# Nanobody variants against a DUF5615 domain-containing protein

The site on this DUF5615 domain-containing protein, from unclassified Deltaproteobacteria, posed a problem of mixed chemistry. Arginines and aspartates lay beside nonpolar patches, so a nanobody had to accommodate both charges while covering hydrophobic surface.

Target: MSRATDRQILEYARDEQHIVITLDSDFHAILAVDNLDSPSVVRIRQEGLRGPELAKLLEKIRSRIGKQLENGAMATITEKTMRIRKIPLQESD

Starting nanobody: QVQLVETGGGLVQPGGSLRLSCTASGFSIKDYNMTWYRQAPGKQRELVAVITDIDGRTNYTDSVRGRFTISRDNTKNMVYLQMNSLKPEDTAVYYCNVLWSSSWGQGTQVTVSS

Modelled complex:
């Protein structure tokens, strides 16, 4: 895994105003270490989802935390929970 | 009953080393990205390092990259911070935490001074 490549993905998503959806925990770690305020990153910790199940999950995510994701957040989605925290993790000043 | 206890701080000369330990109780760290933060007097708490939950990948701020190493032992429910080549600017109270938490323990004082 290349951390420089992951940072480039985050920069692109920020510049294009995209939300990153991933199975990988590295993007949250980079948001934290670099204290970024964008892009929002959603990590899904459910495996084996097929297209229709994934689409249903993405719609649930959008309906429940979409506004928070538009304003900058990191989220982790498991079968039982949605955890979300506003970014940047450290307030300036 | 959830608790994180930091130990291993102390006084060390510039260029020295310390190893901090974080003991977790009341939950299993294996399911969480774990962090070390530090807070120098009069400054805001800042993140230092993160270690991921699944594959144990590590990320560091630029100020400590190459000098500090975060590690975890899920069977002992512990997180560590090996600090080498210490500098006076590393002086701070160091805190262990779960990435998602904003609740803090007592921390452990690290002082780097001649």
């Amino acid at each position: 895994m290349s951390r420089a490549t992951d940072r480039q993905i985050l920069e692109y998503a920020r510049d294009e105003q995209h939300i990153v959806i991933t199975l990988d925990s590295d993007f949250h770690a980079i948001l934290a270490v670099d204290n970024l305020d964008s892009p929002s990153v959603v990590r899904i910790r459910q495996e084996g989802l097929r297209g229709p199940e994934l689409a249903k999950l993405l719609e649930k995510i959008r309906s429940r935390i979409g506004k928070q994701l538009e304003n900058g957040a990191m989220a982790t989605i498991t079968e039982k929970t949605m955890r979300i925290r506003k970014i940047p993790l450290q307030e300036s000043d | 009953q959830v608790q994180l206890v930091e130990t291993g701080g102390g006084l060390v000369q510039p260029g020295g080393s310390l190893r901090l330990s974080c003991t977790a109780s009341g939950f299993s760290i294996k399911d969480y990205n774990m962090t070390w933060y530090r807070q120098a007097p009069g400054k805001q708490r800042e993140l230092v390092a993160v270690i991921t939950d699944i594959d144990g990948r590590t990320n560091y701020t630029d100020s400590v990259r190459g000098r500090f190493t975060i590690s975890r032992d899920n069977t002992k429910n512990m997180v560590y911070l090996q600090m080498n080549s210490l500098k006076p600017e590393d002086t701070a109270v160091y805190y262990c935490n779960v990435l998602w938490s904003s609740s803090w323990g007592q921390g452990t004082q690290v002082t780097v001074s001649s």

All structures were predicted, and changes in binding came from a computational model's assessment of those interfaces, not from measurement. Numbering ran sequentially along each chain, without an antibody scheme. Each variant carried nanobody mutations and was compared with the parent sequence, the best design up to that point.

## 1. D31N and D53E

D31N in CDR1 with D53E in CDR2 was strongly disfavored by the calculation. Asp31 had made a backbone hydrogen bond to target Arg45, while Asp53 formed salt bridges with target Arg43 and Arg45. The variant could not be placed reliably, leaving unclear whether neutralizing one carboxylate or extending the other mattered more.

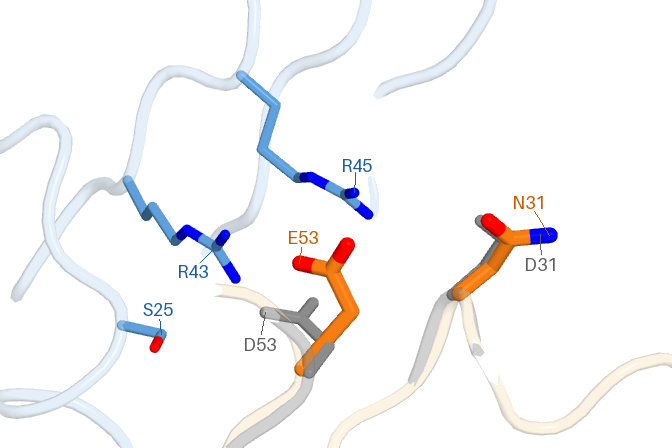
D53E and D31N overlaid on the parent pose near target Ser25, Arg43 and Arg45, with old side chains gray, new ones orange and target residues blue. Throughout, dashed lines are the polar contacts of just the one model drawn; a bond that most other predictions lack is treated as absent in the text.

## 2. I54H and S101F

The calculation favored I54H in CDR2 with S101F in CDR3, and this became the parent sequence. Ile54 had grazed target Arg43 and Arg45, whereas histidine grazed Ser25. Phe101 lost serine's backbone hydrogen bond to target Arg85 and only brushed Arg83 and Arg85. These contacts did not explain the gain.

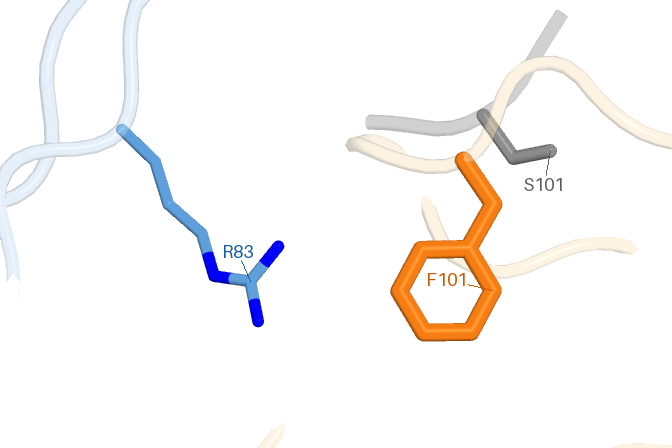
S101F beside target Arg83.

## 3. H54Q and L99F

Pairing H54Q with L99F in CDR3 was heavily disfavored. His54 had been peripheral, but Leu99 had packed against target His28 and Met74, its backbone hydrogen-bonded to Arg85. No dependable pose emerged, so neither mutation could be singled out.

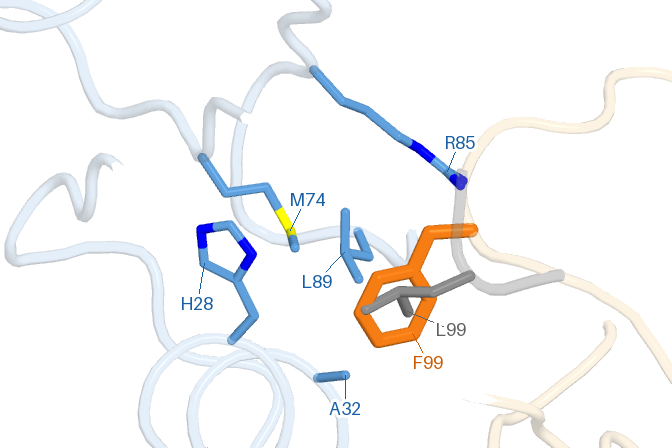
L99F near target His28, Met74 and Arg85.

## 4. T52N and W100Y

T52N in CDR2 and W100Y in CDR3 were disfavored together. Asn52 kept threonine's packing on target Ser25 and added a hydrogen bond to Asp26. Trp100 had covered target His28, Met74 through Thr76, and Arg83 through Arg85. Tyrosine hydrogen-bonded to His28 and Thr76 but packed only against His28 and Met74, and nanobody Leu99 lost its Met74 contact. The new polar bonds apparently did not compensate for the lost packing.

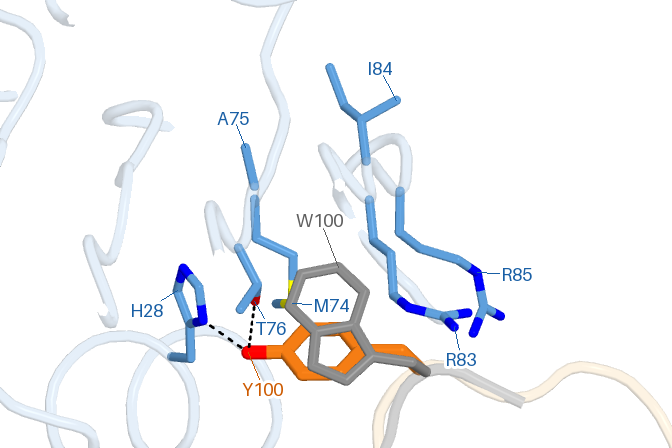
W100Y among target His28, Met74, Thr76 and Ile84.

## 5. Y32W and D53I

With Y32W in CDR1 and D53I, the design was strongly disfavored. Tyr32 had only skimmed target Arg83, while isoleucine could not replace Asp53's salt bridges to target Arg43 and Arg45. That loss was a plausible cause, though no trustworthy pose was available to check.

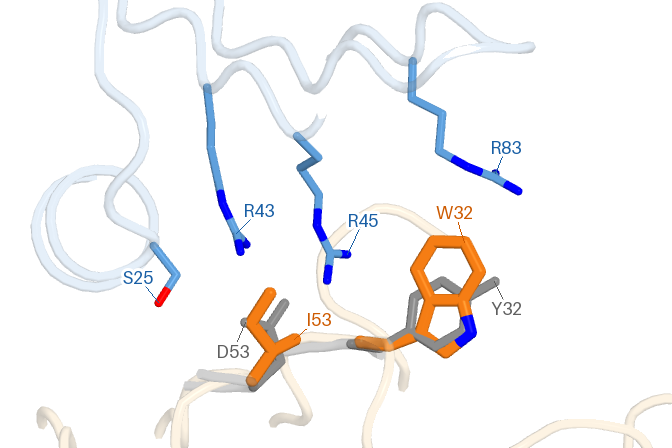
D53I and Y32W overlaid on the parent pose near target Arg43, Arg45 and Arg83.

## 6. T52S and R57Y

The calculation sharply disfavored T52S with R57Y, both in CDR2. Thr52 had rested against target Ser25. Arg57, although near target Arg3, had formed salt bridges with Asp6, Asp24 and Asp26 and a hydrogen bond to the Met1 backbone. The variant's pose was uncertain, but neutral tyrosine could not supply those charge pairs.

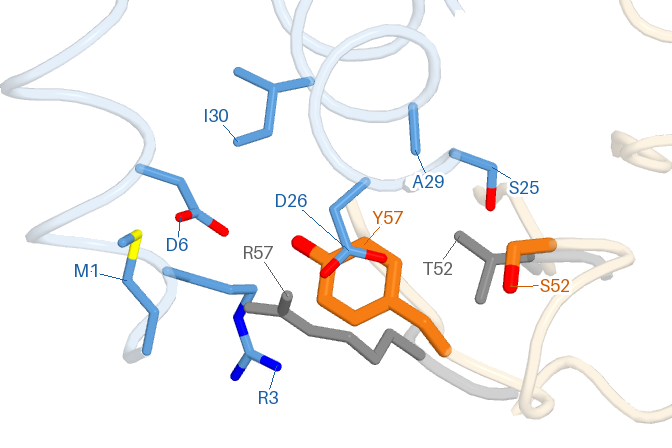
R57Y and T52S near target Asp6, Ser25 and Asp26.

## 7. T52S and L99Y

T52S with L99Y was neither favored nor disfavored, and the parent sequence stayed. Ser52 hydrogen-bonded to target Ser25 in place of packing. Tyr99 kept leucine's contacts, added packing on target Ala75, Arg85 and Leu89, and hydrogen-bonded to Thr76 and the Arg83 backbone. Elsewhere, nanobody Val50 lost target Val33. More contacts brought no net gain, but the tolerance of serine here pointed to R57Y as variant 6's likelier liability.

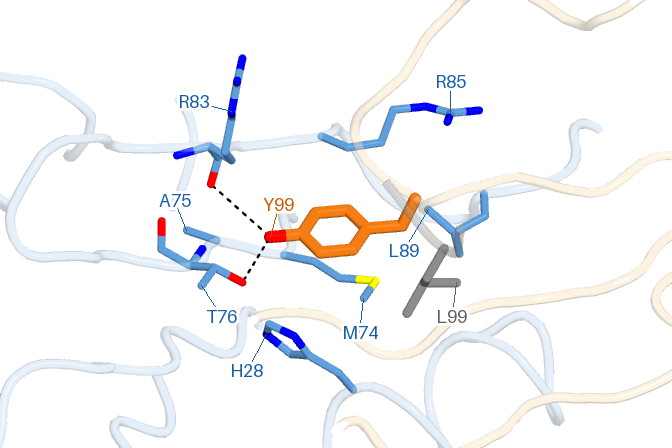
L99Y near target His28, Met74, Thr76 and Leu89.

## 8. D55V and T58P

D55V and T58P, both in CDR2, were strongly favored and carried forward. Asp55 had sat near the like-charged target Asp24, while valine made no persistent contact. Thr58 had grazed target Arg3, which now hydrogen-bonded to the Pro58 backbone. Relieved repulsion and a stiffer backbone may both have contributed, even though nanobody Arg57 lost its salt bridges to target Asp6 and Asp24.

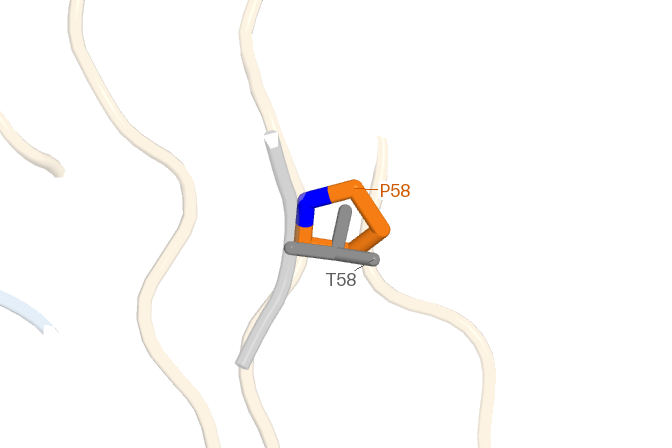
T58P, with no target residue close enough to be drawn.

## 9. P58L and N59D

Combining P58L with N59D in CDR2 was heavily disfavored. Leu58 lost the backbone hydrogen bond to target Arg3. Asn59 had packed against target Ala29 and Val33; aspartate kept Val33 and formed salt bridges with Arg3 and Arg7. Nanobody Leu99 also lost its backbone bond to target Arg85. The new charge pairs seemingly could not offset these losses.

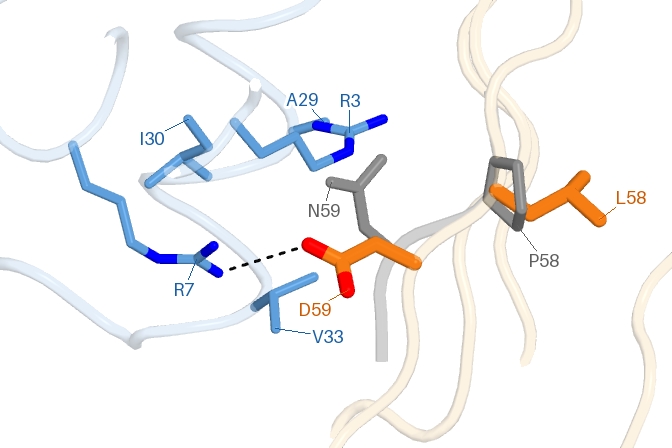
N59D and P58L near target Arg3, Arg7 and Val33.

## 10. P58S and W100Y

The calculation strongly disfavored P58S with W100Y. Ser58 only brushed target Arg3, without proline's backbone bond. Tyr100 again traded tryptophan's broad packing for hydrogen bonds to target His28 and Thr76. The penalty exceeded that of variant 4, suggesting an added cost for losing proline, although the backgrounds differed.

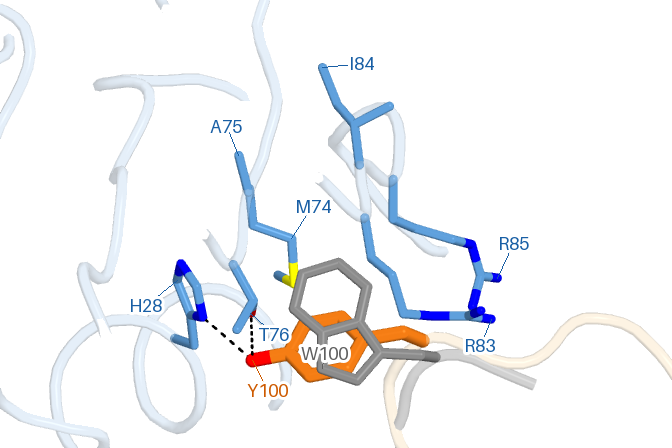
W100Y among target His28, Thr76, Arg83 and Ile84.

## 11. V50I and P58N

V50I in CDR2 alongside P58N was sharply disfavored. Val50 had fitted against target Ala29 and Val33, and Pro58 had bonded to target Arg3. Crowding by isoleucine or a looser backbone could have been responsible, but the model found no convincing pose.

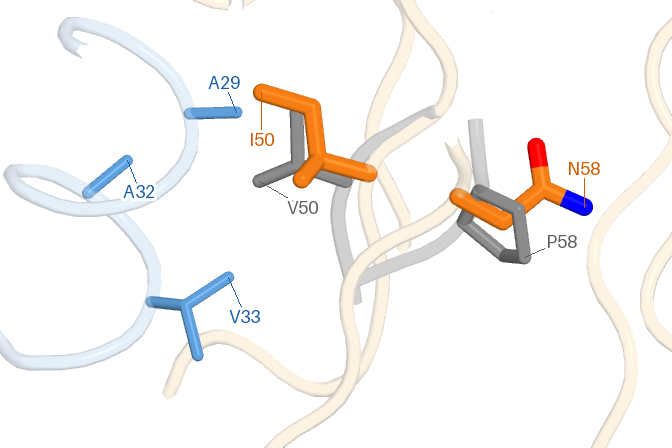
V50I and P58N, with target Ala29, Ala32 and Val33.

## 12. W100M and F101E

W100M with F101E was favored by the calculation and became the parent sequence. Methionine gave up tryptophan's contacts with target His28, Thr76 and Arg85 but retained Met74, Ala75, Arg83 and Ile84. Where Phe101 had made only glancing contact, glutamate formed a salt bridge with target Arg83. A flexible hydrophobic chain beside an acid appeared to suit these arginine-bearing strands, though their contributions were not separated.

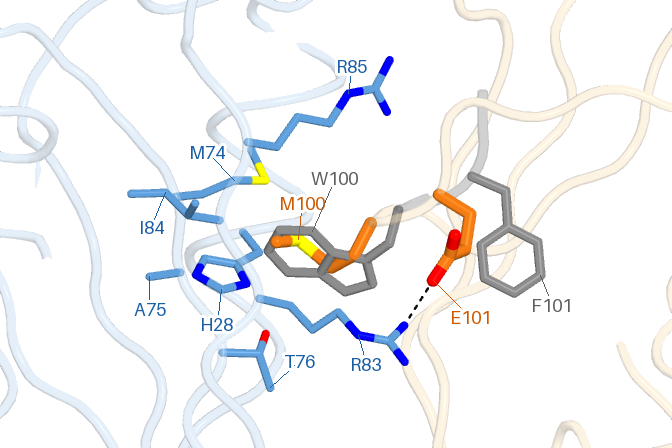
W100M and F101E near target Met74, Ala75, Arg83 and Ile84.

## 13. M100F and S102Y

The calculation was essentially indifferent to M100F with S102Y in CDR3, so neither was kept. Phe100 regained tryptophan's wider footprint, adding target His28, Thr76 and Arg85. Position 102 stayed peripheral, grazing target Arg83 instead of Arg85, while Glu101 moved its salt bridge from Arg83 to Arg85. Coverage beyond methionine's reach seemed to add little.

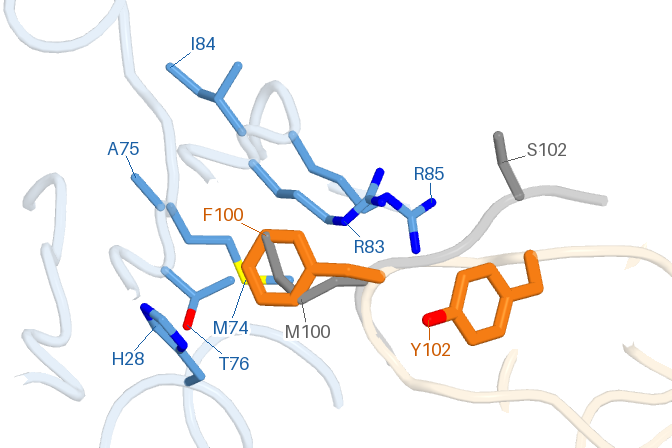
M100F and S102Y near target His28, Thr76, Arg83 and Arg85.

## 14. N59Q and M100V

N59Q together with M100V was strongly disfavored. Gln59 packed against target Arg3 and Ala29 instead of Val33, which also lost contact with nanobody Val50 and Thr61. Short, branched Val100 kept target Met74 and Arg83 but missed Ala75 and Ile84. Thinner packing at either patch could have explained the result.

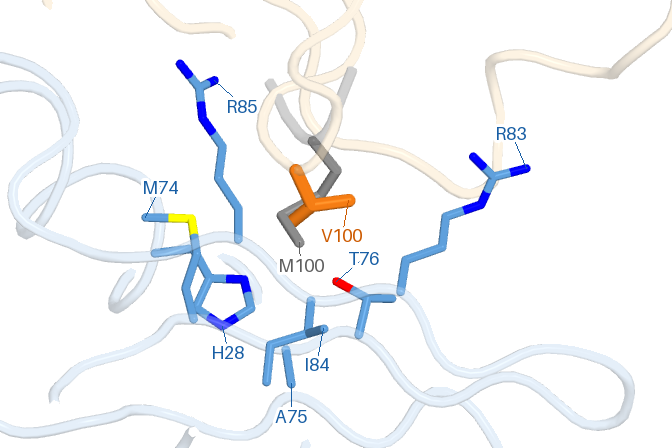
M100V near target Met74, Ala75, Arg83 and Ile84.

## 15. R57L and E101R

The calculation heavily disfavored R57L with E101R. Leu57 lost arginine's packing and salt bridge with target Asp26. Arg101 lost glutamate's salt bridge to target Arg83 and merely skimmed Arg85. Removing two charge pairs and adding a cation near target arginines probably accounted for the decline.

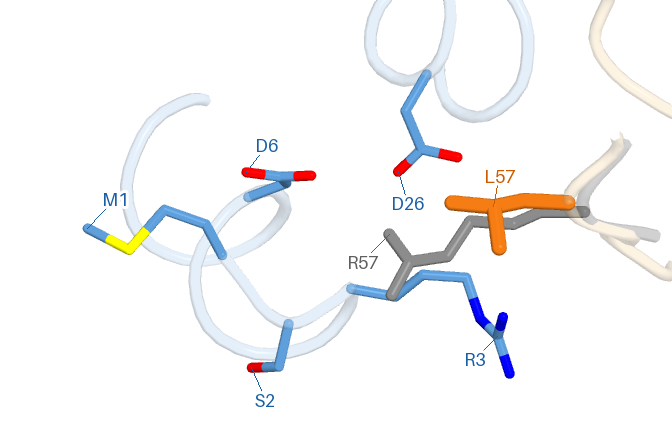
R57L near target Arg3, Asp6 and Asp26.

## 16. D31N and P58F

D31N plus P58F was strongly disfavored. Asn31 kept the backbone hydrogen bond to target Arg45 but lost the salt bridge that Asp31 made in this parent. Phe58, like leucine and serine, lost the bond to target Arg3. Either loss could have mattered.

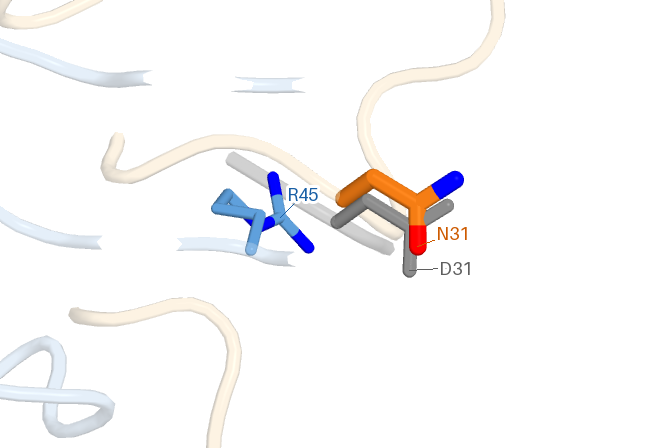
D31N beside target Arg45.

## The best design

Variant 12 was the best overall, strongly favored over the starting nanobody and with a confidently predicted interface. It carried I54H, D55V, T58P, W100M and S101E, the last by way of phenylalanine.

Final nanobody: QVQLVETGGGLVQPGGSLRLSCTASGFSIKDYNMTWYRQAPGKQRELVAVITDHVGRPNYTDSVRGRFTISRDNTKNMVYLQMNSLKPEDTAVYYCNVLMESSWGQGTQVTVSS

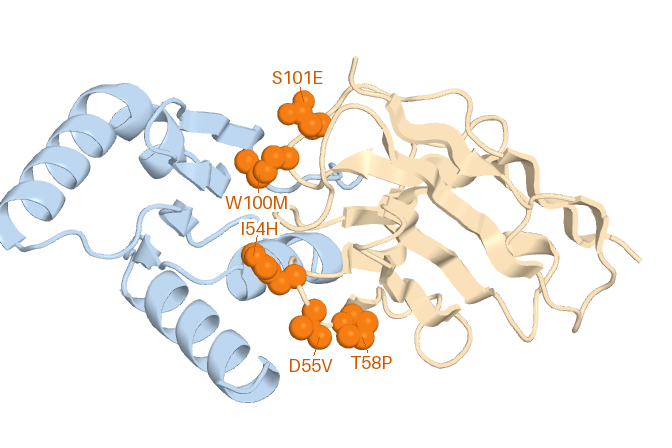
The final complex, with the target pale blue, the nanobody pale orange and side chains that differ from the start as orange spheres.

## What the predictions favored

Mutations came in pairs, so preferences at individual positions remained inferences. The predictions favored matched charges on the nanobody: Asp31 facing target Arg45, Asp53 facing Arg43 and Arg45, Arg57 facing Asp26, and Glu101 facing Arg83. Position 55 appeared better uncharged, given the nearby target Asp24. Proline suited position 58, whose backbone bonded to target Arg3; every variant replacing it was strongly disfavored.

For packing, the predictions favored keeping nanobody Leu47, Val50 and Asn59 against the helical target patch around Val33, and Leu99 against target His28 and Met74, with tyrosine tolerated at 99. Position 100 called for a hydrophobic side chain that reached target Ala75 and Ile84, as methionine, phenylalanine and tryptophan did and tyrosine and valine did not.

The changes to avoid were removing the matched charges, replacing Asp53 even with glutamate, putting a cation at 101, and trading hydrophobic packing at 100 for hydrogen bonds.